# A minibinder against chitinase, change by change

Target, a chitinase or possibly one domain of it: MVLDATVSFKTAIWFWMTAQDNKPSCHDVITGQWTPSAADTSANRQPGYGVITNIINGGVECGKGQNPQVEDRIGFYRRYCTILNVAPGDNLDCYTQRNFVEA

Starting binder, 69 residues: QSKKIIKDFVEAFDFFLSGAKDEEERRLILLEFAMNFIEFMRAMSGDEDEEELEEAADELLEILKKKIQ

Backbone model:
Amino acid sequence: MVLDATVSFKTAIWFWMTAQDNKPSCHDVITGQWTPSAADTSANRQPGYGVITNIINGGVECGKGQNPQVEDRIGFYRRYCTILNVAPGDNLDCYTQRNFVEA
Amino acid sequence: QSKKIIKDFVEAFDFFLSGAKDEEERRLILLEFAMNFIEFMRAMSGDEDEEELEEAADELLEILKKKIQ
Repeated sequence: MVLDATVSFKTAIWFWMTAQDNKPSCHDVITGQWTPSAADTSANRQPGYGVITNIINGGVECGKGQNPQVEDRIGFYRRYCTILNVAPGDNLDCYTQRNFVEA
Repeated sequence: QSKKIIKDFVEAFDFFLSGAKDEEERRLILLEFAMNFIEFMRAMSGDEDEEELEEAADELLEILKKKIQ
């Protein structure tokens, strides 16, 4: 029997690596493999860490202006980019993006 | 309990790392896993002490960096 924590973590990783219906995988975004569609462009979804936030929890965290939780997450992202010598890129927030859920 | 979680994390990391083509892709996979670890730890603890999360994530990052060096 696998503990809930282990199953939850593996599920999160597979979600990160897996494209869904109209969402790219987070992996495709961060590796530069995603090309926004016309719908994405219309929704202000552009390549960058911001659309990753939108993929994961956009209904709560995106399209609503500046949010301390999102700013905190961007801070961790920038820090690890520096440590790993990876450019953080552009479009780090999703404050003006429409989410992927039509609700 | 934390050692089991770290073991499972490292096992998943090894799987995706085996598919990496070059050092840049390995660094990106490491970045992806670091970000996922932070979010996982927040969900598990229910506490968002940024300093504690940063310290834990840094420790994991050092372990994983050894695997790609």

The site on the target is mostly helical. Its aromatic and aliphatic residues include Phe9, Trp16, Phe76, Tyr77, Tyr80 and Leu84, with charged groups at Asp72, Arg73 and Arg79. The binder meets it with three helices: helix 1 lies near Ala5 and Phe9, helix 2 crosses the site, and helix 3 runs beside Phe76 and Tyr80.

All structures here, and all verdicts on whether a change strengthens, weakens or maintains binding, come from computation rather than experiment. Each round modifies the current lead, initially the starting binder, and is compared with it.

## Round 1: E39D

The predicted effect of E39D is neutral. Glu39, in binder helix 2, forms a salt bridge with target Arg73, and aspartate keeps that bridge despite being one methylene shorter. The pairing appears to tolerate either reach. The change is not kept.

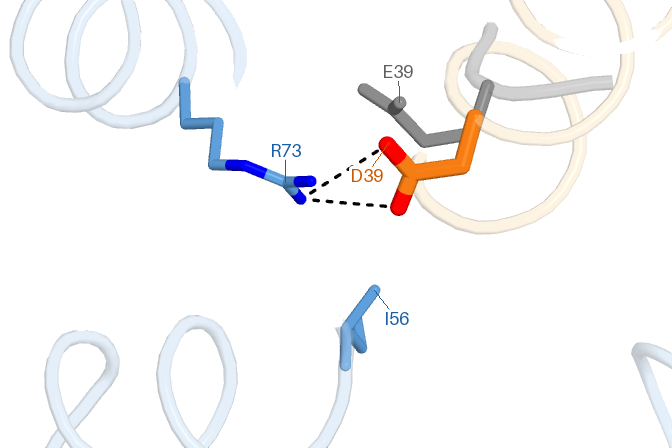
E39D beside target Ile56 and Arg73, with the old side chain gray, the new one orange and target residues blue. Throughout, dashed lines are the polar contacts of just the one model drawn; a bond that most other predictions lack is treated as absent in the text.

## Round 2: L53M

L53M has no clear predicted effect. Leu53 in binder helix 3 only grazes target Phe76, and the more flexible methionine finds no lasting partner. Little seems to rest on that marginal contact, and leucine stays.

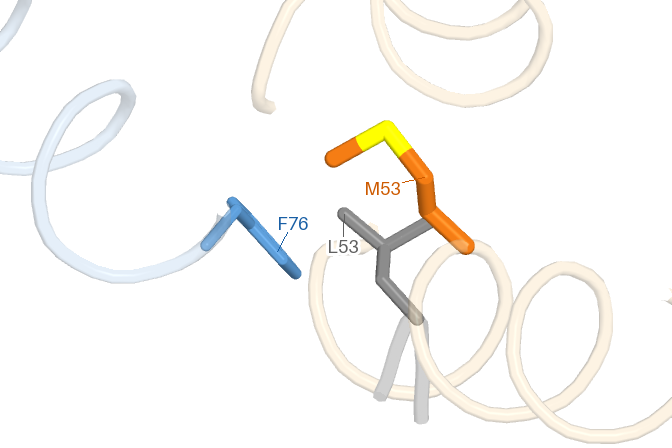
L53M with target Phe76.

## Round 3: F40L + L61W

For F40L + L61W, the predicted effect is neutral. In binder helix 2, Leu40 retains the phenylalanine's contacts with target Ser8 and Phe9 but trades Ala5 for Ala12. In helix 3, Leu61 lies against target Tyr80, Ile83 and Leu84, whereas the bulkier tryptophan keeps only Ile83. A larger side chain need not make more contact. Neither change is adopted.

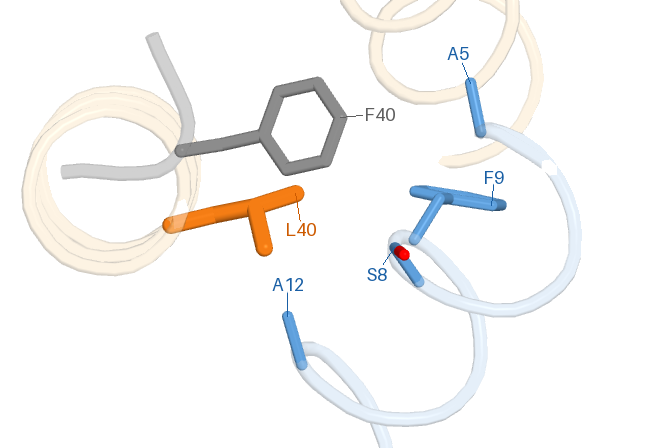
F40L among target Ala5, Ser8, Phe9 and Ala12.

## Round 4: L28Y

L28Y leaves predicted binding about where it was. Leucine and tyrosine at this helix 2 position both rest against target Thr31 and Val86. The ring and hydroxyl recruit no new partner, which may explain the lack of gain. The binder keeps Leu28.

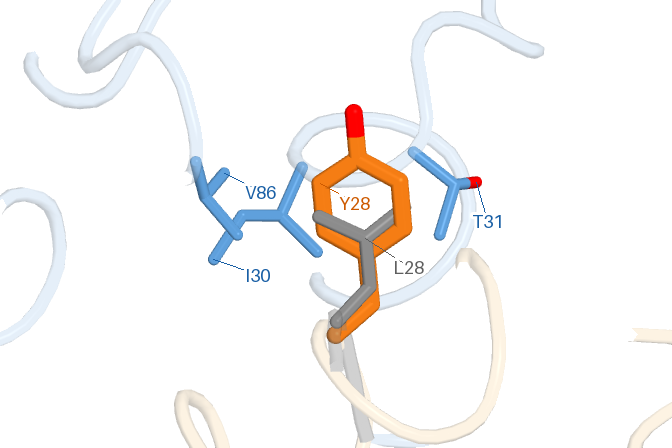
L28Y near target Ile30, Thr31 and Val86.

## Round 5: E23K

The charge reversal E23K is neutral in its predicted effect. Neither side chain at this position in binder helix 2 makes a persistent contact with the target, so the charge presumably has little to act on. Glu23 remains.

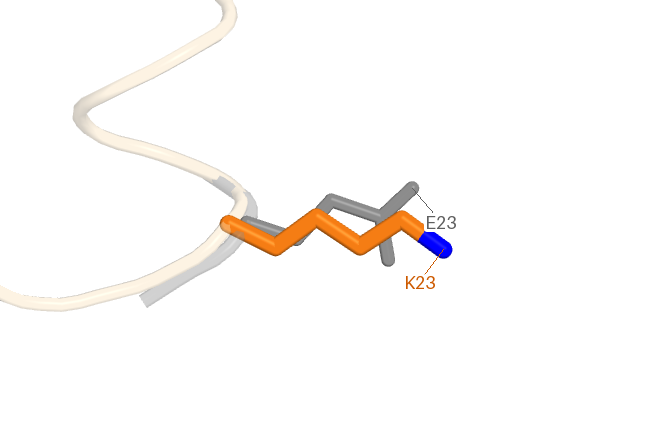
E23K, with no target residue close enough to be drawn.

## Round 6: F16Y + E54M

No appreciable predicted effect follows from F16Y + E54M. In binder helix 1, Phe16 touches target Ile13 and Met17, while the more polar tyrosine holds only Met17. In helix 3, methionine gives up Glu54's salt bridge to target Arg79 and its contact with Phe76. It still leans on Arg79, and its backbone hydrogen-bonds to Tyr80. The bridge may be dispensable, although the paired changes could mask each other. Both are set aside.

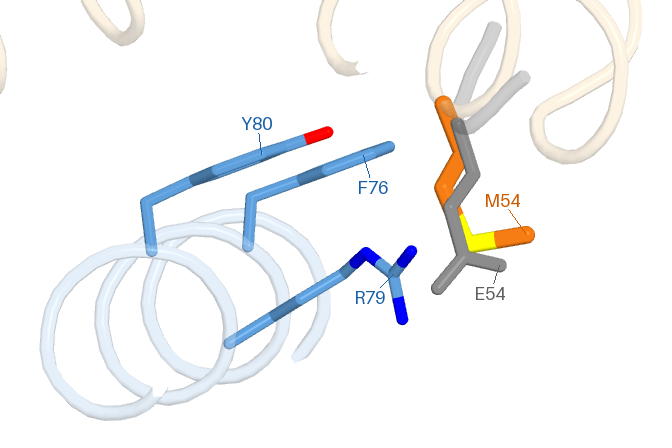
E54M with target Phe76, Arg79 and Tyr80.

## Round 7: L30F + L53R

The predicted effect of L30F + L53R is neutral. Phe30 in binder helix 2 covers target Leu84, as leucine does. Arg53 in helix 3 exchanges a faint contact with target Phe76 for an equally faint one with Asp72, and the opposite charges form no salt bridge. The current lead stands.

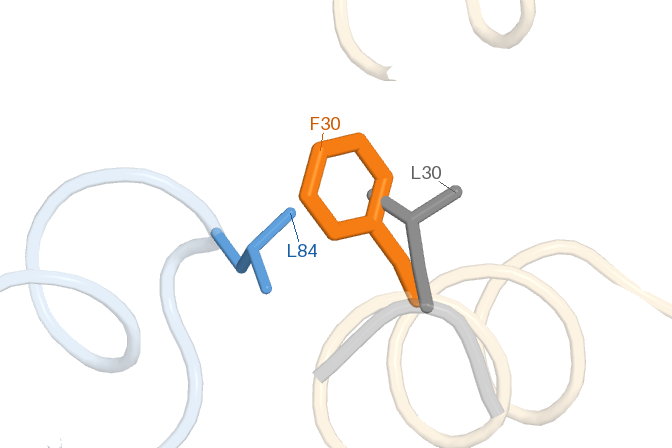
L30F against target Leu84.

## Round 8: F40M + E54D

With F40M + E54D, predicted binding holds roughly level. Of the target residues under binder Phe40, methionine keeps Phe9 and loses Ala5 and Ser8. The shorter Asp54 no longer bridges to target Arg79 and only brushes Phe76, while binder Asp58 loses its hydrogen bond to target Tyr80. That these losses cost so little suggests that none is essential. The pair is not retained.

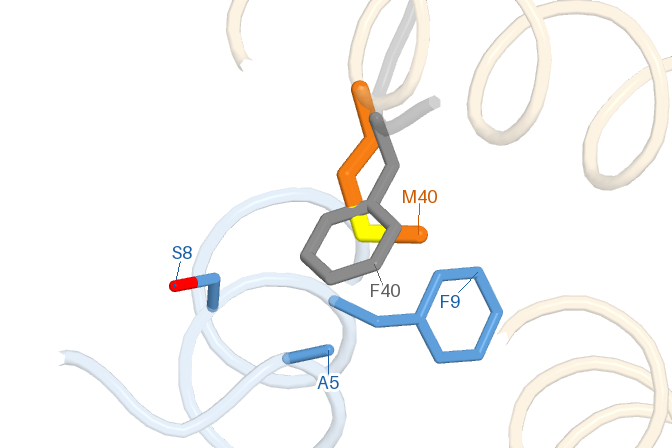
F40M near target Ala5, Ser8 and Phe9.

## Round 9: R27L + K65V

R27L + K65V has a neutral predicted effect. Arg27 in binder helix 2 hydrogen-bonds to the backbone of target Leu84, which a leucine side chain cannot do; Leu27 merely skims Leu84 and Val86. In helix 3, the short Val65 also makes less contact with Leu84 than lysine does. These outlying contacts seem to matter little, and the original residues stay.

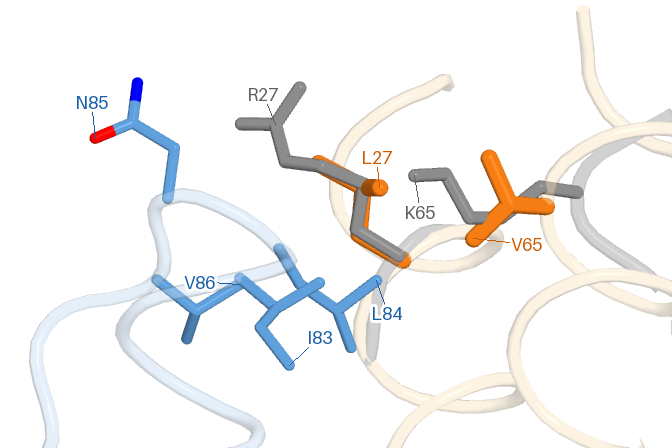
R27L + K65V around target Ile83, Leu84, Asn85 and Val86.

## Round 10: K4H

K4H produces no real predicted effect. Lys4, near the start of binder helix 1, hydrogen-bonds to target Thr6, whereas histidine has no stable contact. Such a bond probably competes with water and is worth little. The starting binder is still the current lead.

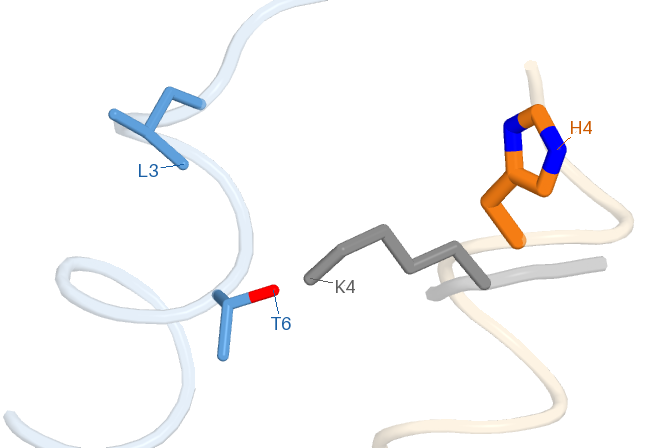
K4H with target Leu3 and Thr6.

## Round 11: D8T + M35F

The predicted effect of D8T + M35F is negative. In binder helix 1, Thr8 loses the aspartate's hydrogen bond to target Thr6, though it touches Thr6, Phe9 and Lys10. In helix 2, Met35 lies against target Phe76 and Tyr77. Phenylalanine keeps Tyr77 and exchanges Phe76 for Trp16 and Tyr49, while binder Leu31 loses touch with Tyr77. A rigid ring may fit this aromatic cluster less well than a pliable methionine, but either change could be responsible. Both are dropped.

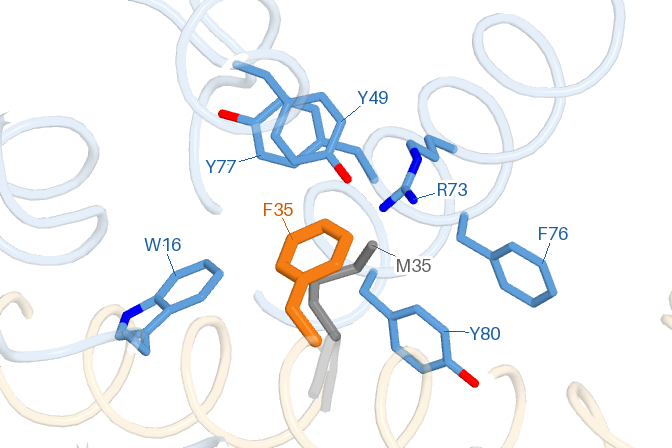
M35F among target Trp16, Tyr49, Arg73, Phe76, Tyr77 and Tyr80.

## Round 12: E50D

E50D has a positive predicted effect. At this position in binder helix 3, both acids touch target Phe76 and sit near the like-charged Asp72. Elsewhere, binder Leu31 gains target Val86, while binder Asp8 and Phe33 lose target Thr6 and Ile13, respectively. The shorter side chain might ease the repulsion, but the contacts do not explain the gain. This design becomes the current lead.

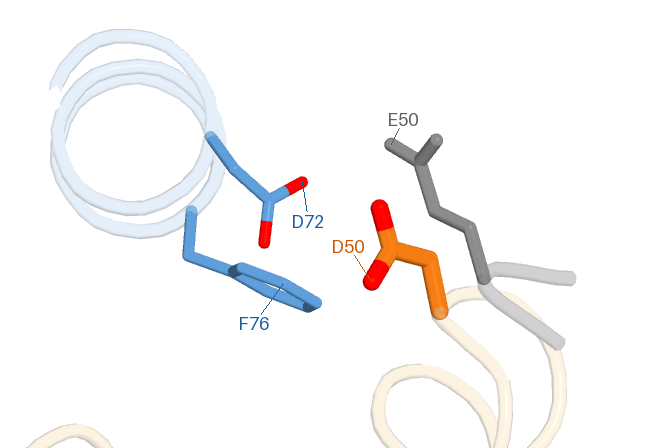
E50D beside target Asp72 and Phe76.

## Round 13: A34L + E54Q

For A34L + E54Q, the predicted effect is positive. Ala34 in binder helix 2 scarcely reaches target Tyr80, whereas leucine settles against it. In helix 3, the uncharged Gln54 keeps the contacts with target Phe76 and Arg79 but lacks the backbone hydrogen bond to Tyr80 that Glu54 makes in the current lead. Binder Leu61 gains target Ile83, and binder Leu31 loses Tyr77. Better cover for the Tyr80 ring is a plausible cause, although neither change is tested alone. Both are carried forward.

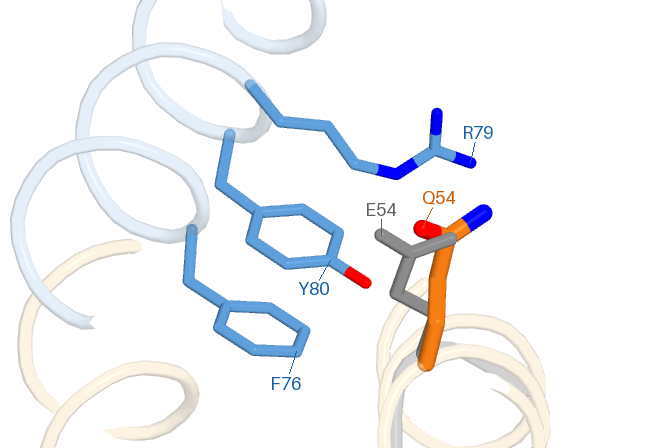
E54Q with target Phe76, Arg79 and Tyr80.

## Round 14: D8N

D8N is neutral in predicted effect. In the current lead, binder Asp8 rests on target Phe9 without bonding to Thr6, and the similarly sized asparagine does the same. Removing the charge seems to achieve little by itself, so the change is not kept.

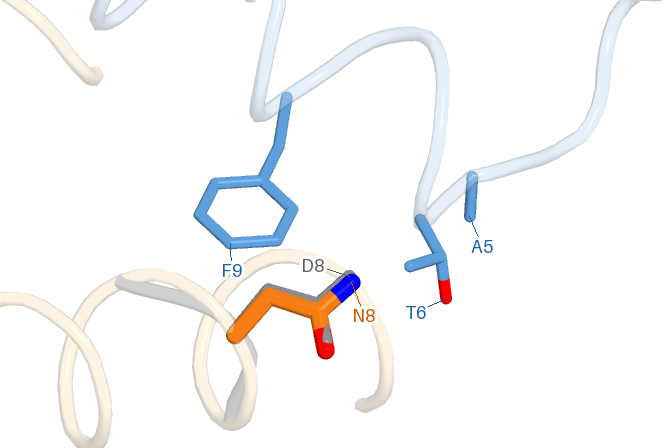
D8N near target Ala5, Thr6 and Phe9.

## Round 15: D8Q + F33M

A positive predicted effect accompanies D8Q + F33M. Binder Gln8 keeps the contact with target Phe9 and adds a hydrogen bond to Thr6. In helix 2, Phe33, which touches target Ile13 in this comparison, gives way to a methionine with no regular partner. Binder Lys4 and Glu39 gain target Ala5 and Trp16, respectively, while binder Phe16 loses Met17 and binder Met35 loses Phe76. Glutamine's extra reach over asparagine may help, but so might the removal of the ring at position 33. The pair joins the current lead.

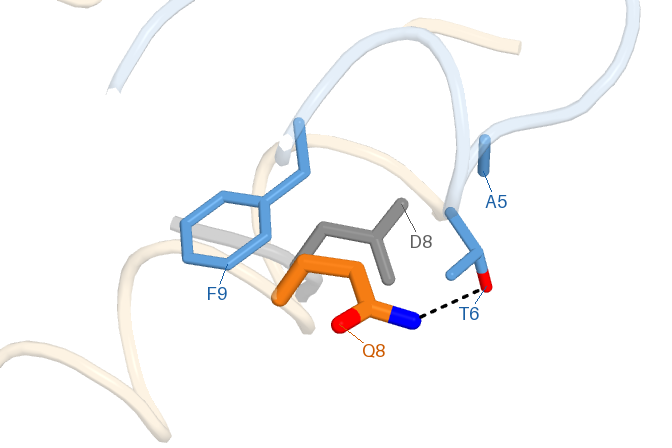
D8Q with target Ala5, Thr6 and Phe9.

## Round 16: L34I + M35F

The predicted effect of L34I + M35F is strongly negative. Binder Ile34 still touches target Tyr80. Met35 in the current lead nestles among target Trp16, Ile30, Tyr49 and Tyr77; phenylalanine loses Ile30 and adds Phe76 and Tyr80. Its binder neighbours suffer, as Ile38 loses target Phe76 and Glu39 loses Trp16, though some contacts appear elsewhere.

Round 11 also pairs M35F with a setback, which suggests that the ring crowds this pocket. It is never tested alone, however, and the β-branched isoleucine, less suited to a helix than leucine, may share the blame. Neither change is kept.

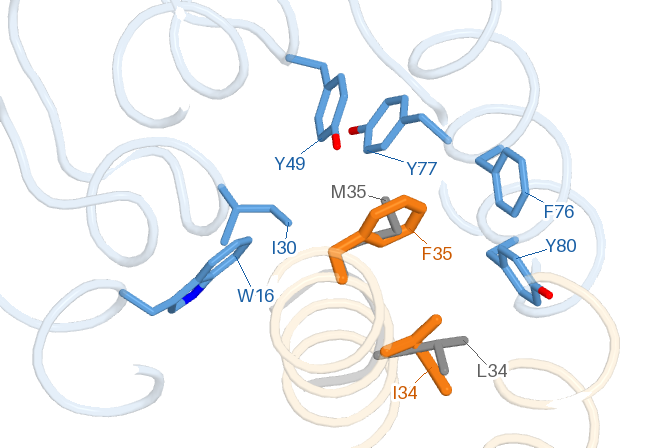
L34I + M35F among target Trp16, Ile30, Tyr49, Phe76, Tyr77 and Tyr80.

## The resulting design

The best design is that of round 15, carrying D8Q + F33M + A34L + E50D + E54Q. Its predicted binding is far better than the starting binder's, and its interface is modelled with confidence.

Final sequence: QSKKIIKQFVEAFDFFLSGAKDEEERRLILLEMLMNFIEFMRAMSGDEDDEELQEAADELLEILKKKIQ

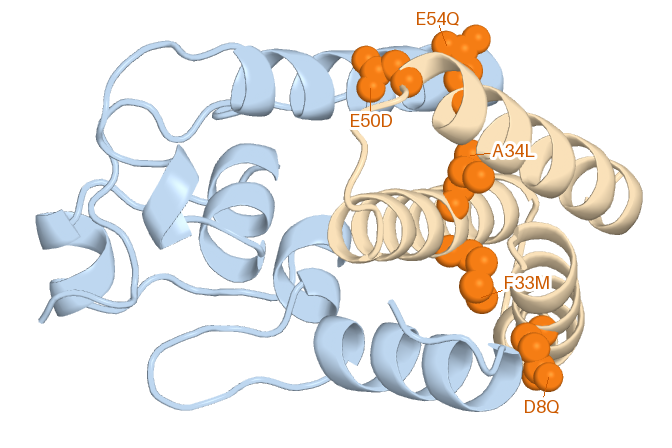
The whole final complex, with the target pale blue, the binder pale orange and side chains that differ from the start as orange spheres.

## What this target wants

The predictions favor a binder whose helix 2 lays aliphatic side chains on the target's aromatic and hydrophobic surface. Binder Leu31, Leu34 and Ile38 cover target Tyr80, joined by Ala57 and Leu61 from helix 3, while the flexible Met35 sits among target Trp16, Ile30, Tyr49 and Tyr77.

Polar residues complete the modelled interface. Binder Glu32 hydrogen-bonds to target Trp16 and His27, and salt bridges join binder Glu39, Arg42 and Asp58 to target Arg73, Asp72 and Arg79, respectively. Of these binder positions only 39 is varied, and either acid serves there.

Aspartate is preferred to glutamate at binder position 50. Glutamine at 8 and 54, methionine at 33 and leucine at 34 are favored as members of their pairs. The substitutions tried at binder positions 4, 16, 23, 27, 28, 30, 40, 53, 61 and 65 make little predicted difference, even when they add bulk. The main thing to avoid is phenylalanine at position 35, especially together with isoleucine at 34.